# Mutations at the interface between a nanobody and a RimI-like acetylase

The target was the ribosomal protein S18 acetylase RimI-like enzyme from Promicromonosporaceae.

Target sequence: MTEVLGARGSRPAEAGVERVPFEHPDAVELRLAAVAELAERYGDDGDAAEYFDPATIVATVVIRVGGVAAAGGSVRDLSGADDGVDGLHPPGTGEVKRVFVGPGFRRRGLSTLIMGELEKSAREAGLARLVLETGTEQPEAIALYEKLGYERIAPYGKYAGEPEQRCYGKAL

Starting nanobody, numbered sequentially: EVQLVESGGGLVQPGRSLTLSCAASGFTISGEILGWYRQAPGKQRELVAAILLEVTAYADSVKGRFTISRDNAKNSIYLQMNSLRPEDTALYYCAAKNERTGDRYWGQGTQVTVSS

A model of the two together, with the target as the first chain:
């Protein structure tokens, strides 16, 4: 066990955040796992409505732990897209999508690492802000976003007006 | 018009095999999230198997026994079901989800009954 705690000199099977193409096998595996989890709980993935053109993807990140795809997420560019209410998203608007942490990897801060790398990628791409939507049924996600400096914003997207929808945003 | 039409269901004895087929029309299945779901009477619908690009996922209860596949040339999705058990009895639905638009399509279902 001498090298397991070798912090400065070695990391034999530690997590690392990696930027990958949206269709990278690990990213696809995590998206499919998210679908499977929702289907197992509710009989349907529940995420039917608003998806995005892969050409709008700014970044996709994954974390592997011990060779296993443990967590991931993406940012897309929403600039000038229909906001689903009465206008267009302002220039420089990115959206966080598809953040998922595998059940066996939760409570280890992986969501924080994913969000940090997505924000960094968004800044490098010249985006001025990130937005996201979530639901009142996800209080841990809401707590995380608030801790990371996201604030409640006006509803947008297909689910704008749904009583369970919550939208958040952060200036970059 | 998008349609998914399942076939291949029926009554079989435990331990036997069935192949379910799903013919898609009105869209091309390549690049879609494709899946098979099942629902037994009085139970919640559950995902059985899913495929996106080259990646597959299976419910724990069917791993090693069921295989999802697709044939892009025939625009068709398949579920090979081996070593069938009475608890596999259900109405089986083919489903597709367009990852770009979020549109989801369901077939009408095909009944599989496993009993002695």
């Amino acid at each position: 066990m001498t090298e397991v705690l070798g912090a400065r000199g070695s990391r034999p099977a530690e997590a690392g955040v990696e930027r990958v193409p949206f269709e990278h096998p690990d990213a696809v595996e995590l998206r499919l796992a998210a679908v499977a989890e929702l289907a197992e709980r509710y009989g349907d993935d529940g995420d039917a409505a608003e998806y995005f053109d892969p050409a709008t993807i700014v970044a996709t990140v994954v974390i592997r732990v011990g060779g296993v795809a443990a967590a991931g997420g993406s940012v897309r560019d929403l600039s000038g897209a229909d906001d689903g209410v009465d206008g267009l998203h302002p220039p420089g608007t990115g959206e966080v999508k598809r953040v998922f942490v595998g059940p066996g990897f939760r409570r280890r801060g992986l969501s924080t690492l994913i969000m940090g790398e997505l924000e960094k990628s968004a800044r490098e791409a010249g985006l001025a802000r990130l937005v996201l939507e979530t639901g009142t049924e996800q209080p841990e996600a809401i707590a995380l976003y608030e801790k990371l400096g996201y604030e409640r914003i006006a509803p947008y997207g297909k689910y704008a007006g749904e009583p369970e929808q919550r939208c958040y945003g952060k200036a970059l | 018009e998008v349609q998914l039409v399942e076939s291949g269901g029926g009554l079989v004895q435990p331990g036997r095999s069935l192949t379910l087929s799903c013919a898609a029309s009105g869209f091309t299945i390549s690049g879609e999230i494709l899946g098979w779901y099942r629902q037994a009477p009085g139970k919640q619908r559950e995902l059985v198997a899913a495929i996106l690009l080259e990646v597959t996922a299976y419910a724990d209860s069917v791993k090693g026994r069921f295989t999802i596949s697709r044939d892009n040339a025939k625009n068709s999705i398949y579920l090979q079901m081996n070593s069938l058990r009475p608890e596999d009895t259900a109405l089986y639905y083919c489903a597709a989800k367009n990852e770009r638009t979020g549109d989801r399509y369901w077939g009408q279902g095909t009944q599989v009954t496993v009993s002695s």

All structures and binding outcomes were computed, and no experimental measurement supports them.

## L52V/T56Y/K97L

In the starting binder, L52 of CDR2 rested on target V28 and L32, and T56 grazed L32. K97 of CDR3 formed a salt bridge with target D45 and a hydrogen bond to the backbone of D47. In the model, these mutations made the binder far less sticky. No reliable pose emerged, but losing the lysine's charge beside an acidic loop may have contributed.

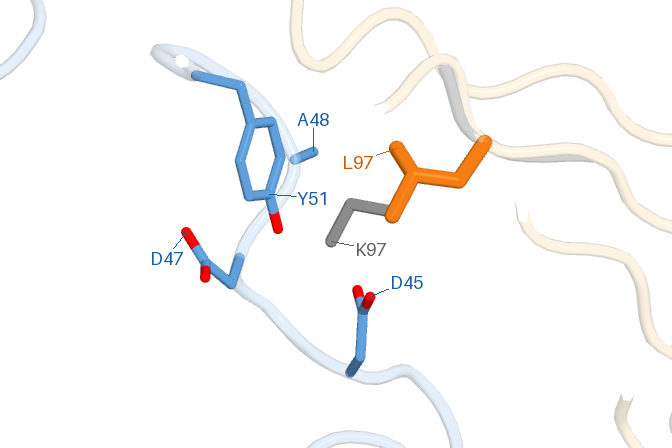
K97L overlaid on the earlier pose near target D45 and D47, with the old side chain gray, the new orange and target residues blue. Each close-up shows one of several predicted models, with close polar atoms joined by dashes; the text counts only contacts that most of the models share.

## R100Y/R104D

In CDR3, R100 lay against target P54, while R104 formed salt bridges with target D44 and D45. After both were replaced, predicted affinity was lower than for the starting design. The pose was uncertain, although an aspartate at binder position 104 would plausibly repel the target's aspartates.

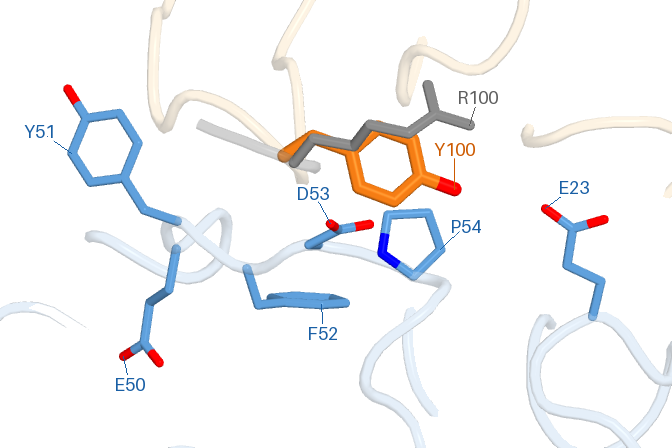
R100Y near target E23, F52 and P54.

## N98P/E99D

N98 of CDR3 only brushed target Y51, whereas E99 contacted target F22 and paired with R31. Modelled binding deteriorated in this mutant, which could not be placed reliably. The shorter aspartate may have reached R31 less easily, or proline may have distorted the loop.

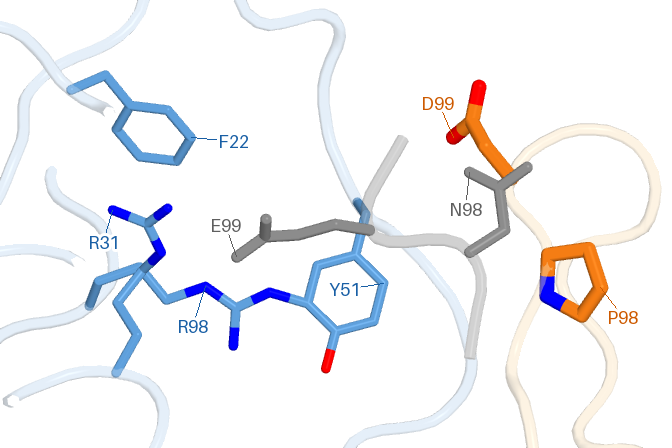
N98P/E99D overlaid on the earlier pose near target F22, R31 and Y51.

## I51L/D103M/R104N

I51 of CDR2 and D103 of CDR3 had marginal contact with target L32 and A48, respectively, while R104 paired with target D44 and D45. The mutations were predicted to weaken adhesion greatly. Without a dependable pose, loss of the positive charge at 104 was only a likely cause.

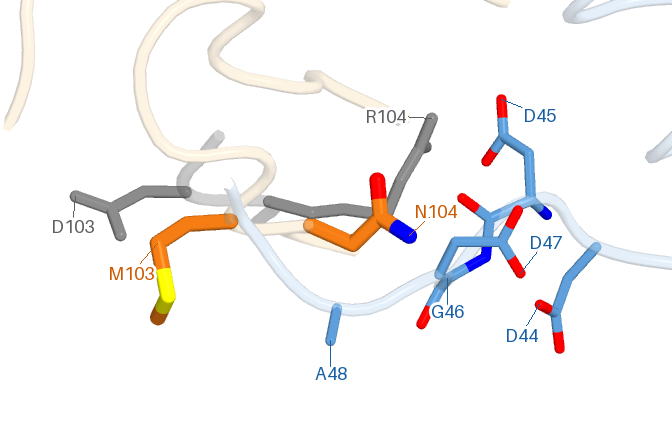
D103M/R104N near target D44, D45 and A48.

## L53F/R100P/G102S

L53 of CDR2 touched target E23. In CDR3, R100 met target P54, and G102 skimmed target A48, A49 and Y51. Computed affinity was much lower after these mutations. The contacts were unresolved, but adding proline and removing glycine could both have restricted the shape of CDR3.

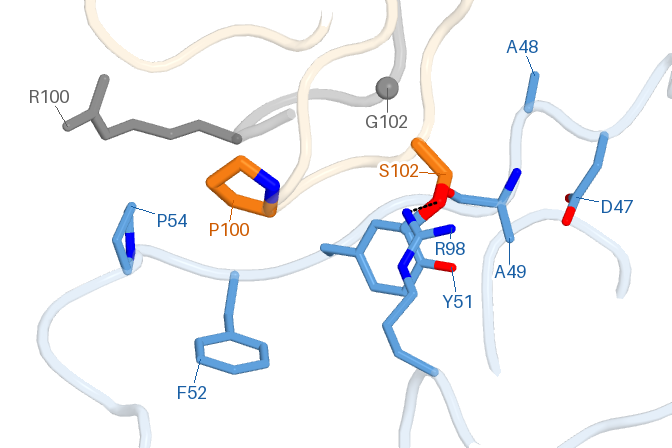
R100P/G102S near target A49, Y51 and P54.

## N98W/R100F/T101M

Within CDR3, N98 grazed target Y51, R100 rested on target P54, and T101 brushed target A48, E50 and Y51. Predicted binding deteriorated sharply, leaving no trustworthy pose. Three bulky hydrophobic residues may have fitted this partly acidic target loop poorly.

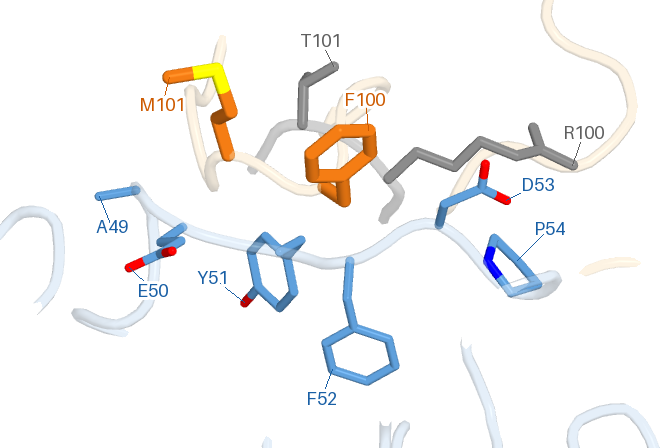
R100F/T101M overlaid on the earlier pose near target E50, Y51 and P54.

## L52Y/R100L

Binder L52 sat on V28 and L32 of a target helix, and binder R100 on target P54. Replacing them rendered the modelled binder far less sticky. Its placement was uncertain, though tyrosine may have been too large for the leucine's site.

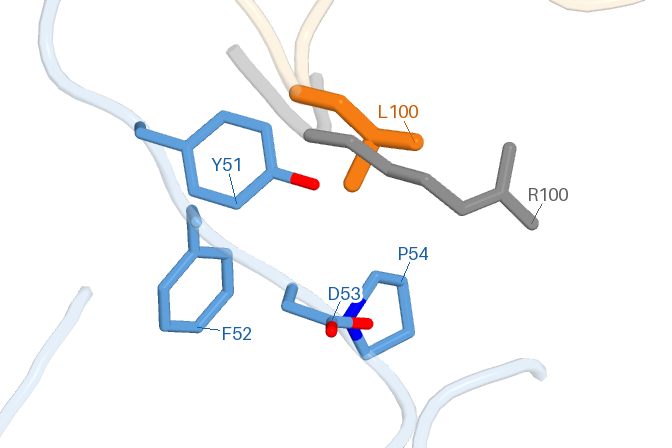
R100L near target Y51, F52 and P54.

## K97D/R100F/G102V

In CDR3, K97 paired with target D45, R100 touched target P54, and G102 lay loosely by target A48, A49 and Y51. Expected affinity fell steeply in this mutant. No pose was credible, but reversing the charge beside D45 probably introduced repulsion.

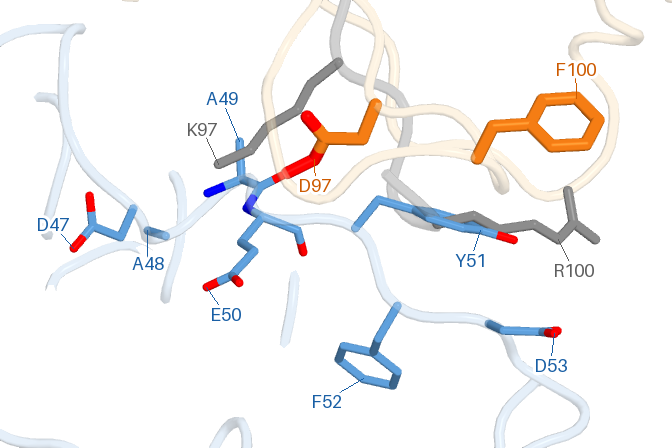
K97D/R100F near target D47, A49 and F52.

## G102K/R104T

Binder G102 scarcely touched the target loop around A49, while binder R104 engaged target D44 and D45. Computed binding deteriorated greatly after the two mutations. The geometry was unresolved, but a positive charge at 102 apparently could not substitute for one at 104.

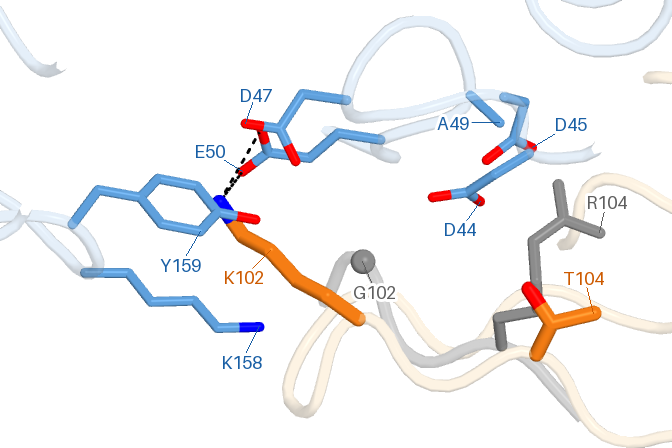
G102K/R104T near target D44, D45, D47 and E50.

## L53D/R100L/R104Y

Binder L53, R100 and R104 contacted target E23, P54 and the D44–D45 pair, respectively. The mutant was predicted to be much less sticky, so the starting design remained the running best. No reliable pose was obtained, although an acid near E23 and the loss of salt bridges could each have been costly.

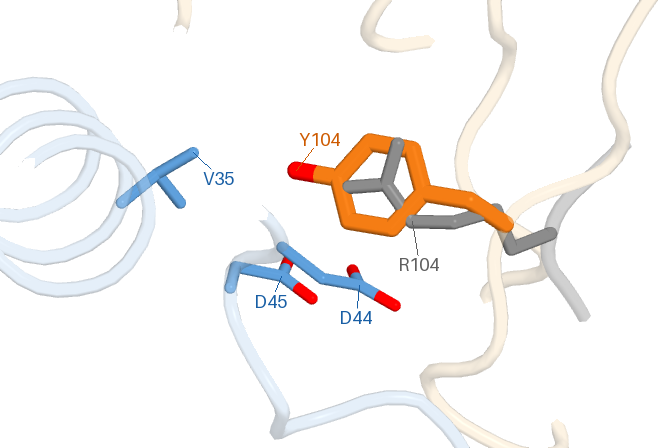
R104Y overlaid on the earlier pose near target V35, D44 and D45.

## E32Y/R100Y/R104K

E32 of CDR1 had no stable target contact, while in CDR3, R100 touched target P54 and R104 paired with target D44 and D45. After these mutations, predicted affinity was higher, and the mutant became the running best.

Y100 lay against target F22, F52 and P54, hydrogen-bonded to E23, and made a backbone-to-backbone hydrogen bond with F52. K104 kept the salt bridge to target D45, and binder E99 gained packing against target R31. Binder Y32 still made no stable contact.

The aromatic patch probably suited tyrosine, which offers both a ring and a hydroxyl. R100Y had also appeared in the weaker R100Y/R104D mutant, suggesting that the charge at 104 mattered, although no mutation was tested alone.

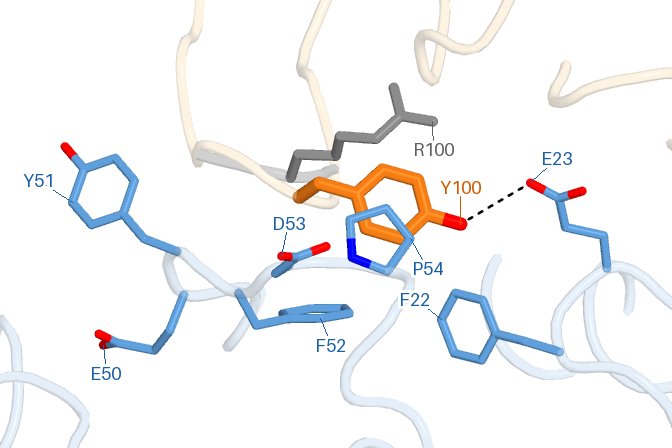
R100Y near target F22, E23, F52 and P54.

## I51A/L52I/K97H

In the new running best, I51 of CDR2 grazed target L32, and L52 rested on target V28 and L32. K97 of CDR3 only brushed target D45, D47 and A49. Modelled binding deteriorated severely in the mutant. No dependable contacts explained this, though altered packing on the helix and histidine's weaker charge were both possible causes.

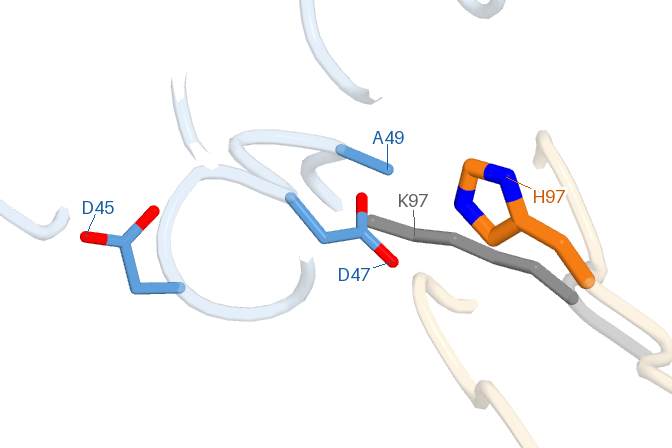
K97H near target D45, D47 and A49.

## L53Y/A57R

In CDR2, L53 touched target E23 and A57 touched target L32. In the model, the two mutations rendered the binder far stickier, and both were carried into the running best.

Y53 now reached target V28 as well as E23, and R57 lay across target L32 and A33. Binder I33 gained contact with target L32, and binder V55 with target P25. Framework Q44 exchanged a hydrogen bond to the backbone of target Y42 for one to that of E40. The larger side chains probably covered the helix more fully, though their contributions could not be separated.

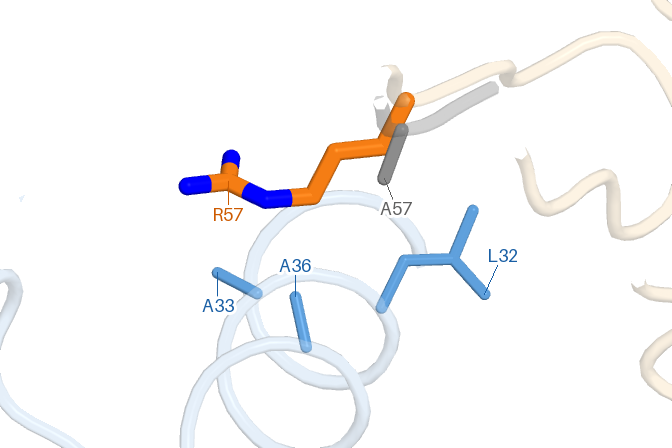
A57R near target L32, A33 and A36.

## V55Y/T101Y/G102R

V55 of CDR2 nestled among target P25, V28, E29 and L32, while T101 and G102 of CDR3 skimmed the loop around target A49 and E50. After all three were enlarged, computed affinity was far below that of the running best. The pose was uncertain, and crowding was one plausible cause.

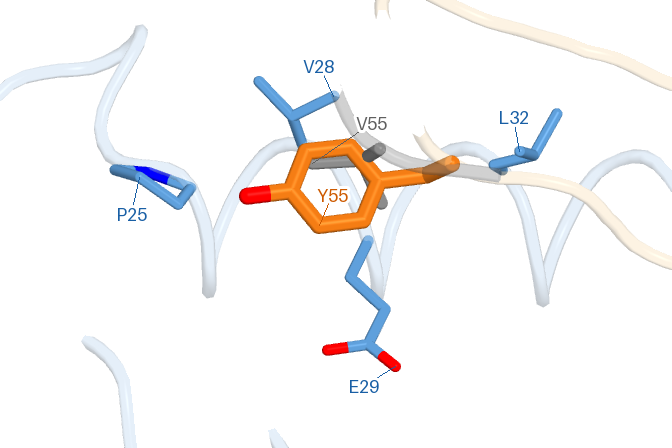
V55Y near target P25, V28, E29 and L32.

## Y53G/R57L/D103S

In CDR2, Y53 covered target E23 and V28, and R57 covered target L32 and A33. D103 of CDR3 had no persistent contact. Predicted binding deteriorated greatly after these mutations.

G53 lost contact with the target, and S103 made none that lasted. L57 retained target L32 and A33 and added A36, while framework Y37 gained target A39. Removal of the ring at 53 therefore seemed the likeliest cause, although the charge changes may also have counted.

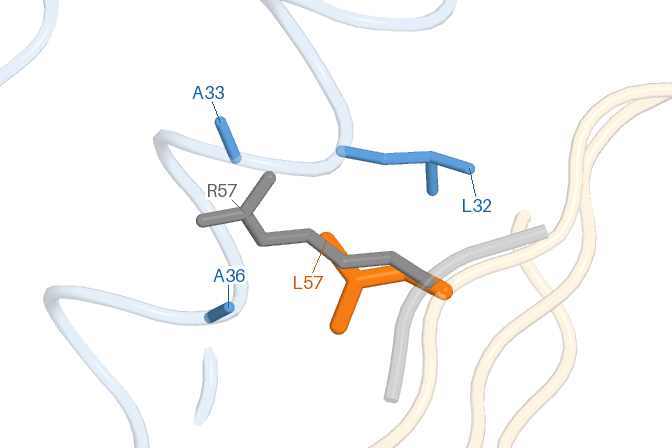
R57L near target L32, A33 and A36.

## V55Y/K97W

Binder V55 contacted target P25, V28, E29 and L32, and binder K97 formed a salt bridge with target D45. The two aromatic replacements made the binder much less sticky in the prediction.

The pose shifted, with Y55 retaining only target P25 and V28, and W97 trading the salt bridge for contact with target V35, A49 and R98. Binder I33 lost target L32, and framework Q44 lost target E40 and Y42. The added bulk may have pushed the binder out of register.

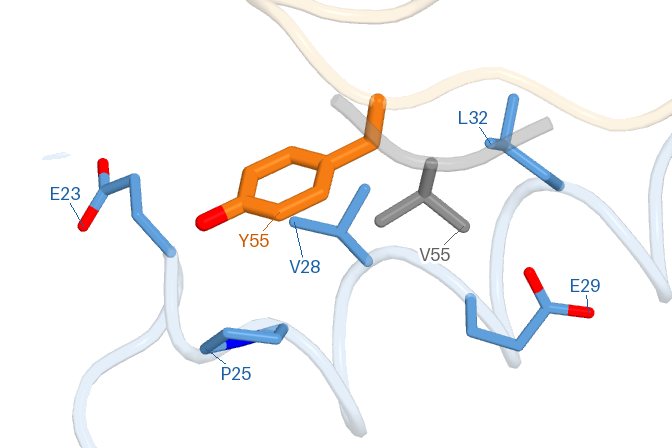
V55Y near target P25, V28, E29 and L32.

## L52P/Y100F/G102E

L52 of CDR2 lay on target V28 and L32. In CDR3, Y100 engaged target F22, E23, F52 and P54, and G102 grazed target A48, A49 and E50. Expected affinity was far lower after the mutations, and the running best was retained.

No reliable pose distinguished the possible causes. Proline may have distorted CDR2, phenylalanine lacked a hydroxyl to offer target E23, and glutamate added negative charge near target E50.

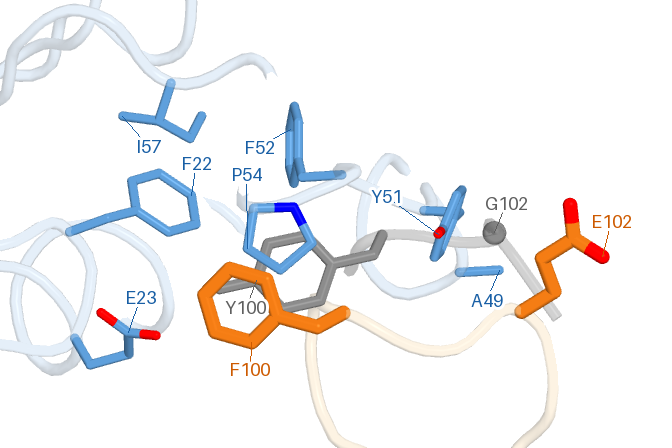
Y100F/G102E near target F22, E23, A49 and F52.

## E32Y/L53Y/A57R/R100Y/R104K in combination

The best design overall carried these five mutations. It was predicted to bind far better than the starting design, and its interface was modelled with confidence.

Final sequence: EVQLVESGGGLVQPGRSLTLSCAASGFTISGYILGWYRQAPGKQRELVAAILYEVTRYADSVKGRFTISRDNAKNSIYLQMNSLRPEDTALYYCAAKNEYTGDKYWGQGTQVTVSS

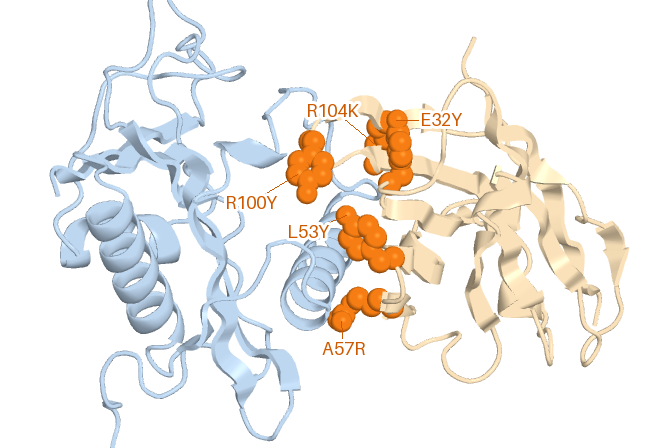
The final complex, with the target pale blue, the binder pale orange and side chains that differ from the start shown as orange spheres.

The predictions favored a binder that covered the target helix around V28 and L32. This involved aliphatic side chains at binder I33, L52 and V55, flanked by tyrosine at 53 and a long arginine at 57. Framework L47 met target A36, while framework Q44 and R45 hydrogen-bonded to the target backbone at E40, R41 and G43.

In CDR3, the favored residues were tyrosine at 100 for target F22, E23, F52 and P54, glutamate at 99 for target R31 and R98, and positive side chains at 97 and 104 for the target's D44–D45 loop.

The predictions disfavored mutants that removed those positive charges, replaced binder L52, placed tyrosine at 55 or glycine at 53, introduced proline into the binding loops, or gave binder G102 a side chain. Because mutations always came in groups, each positional preference remained an inference.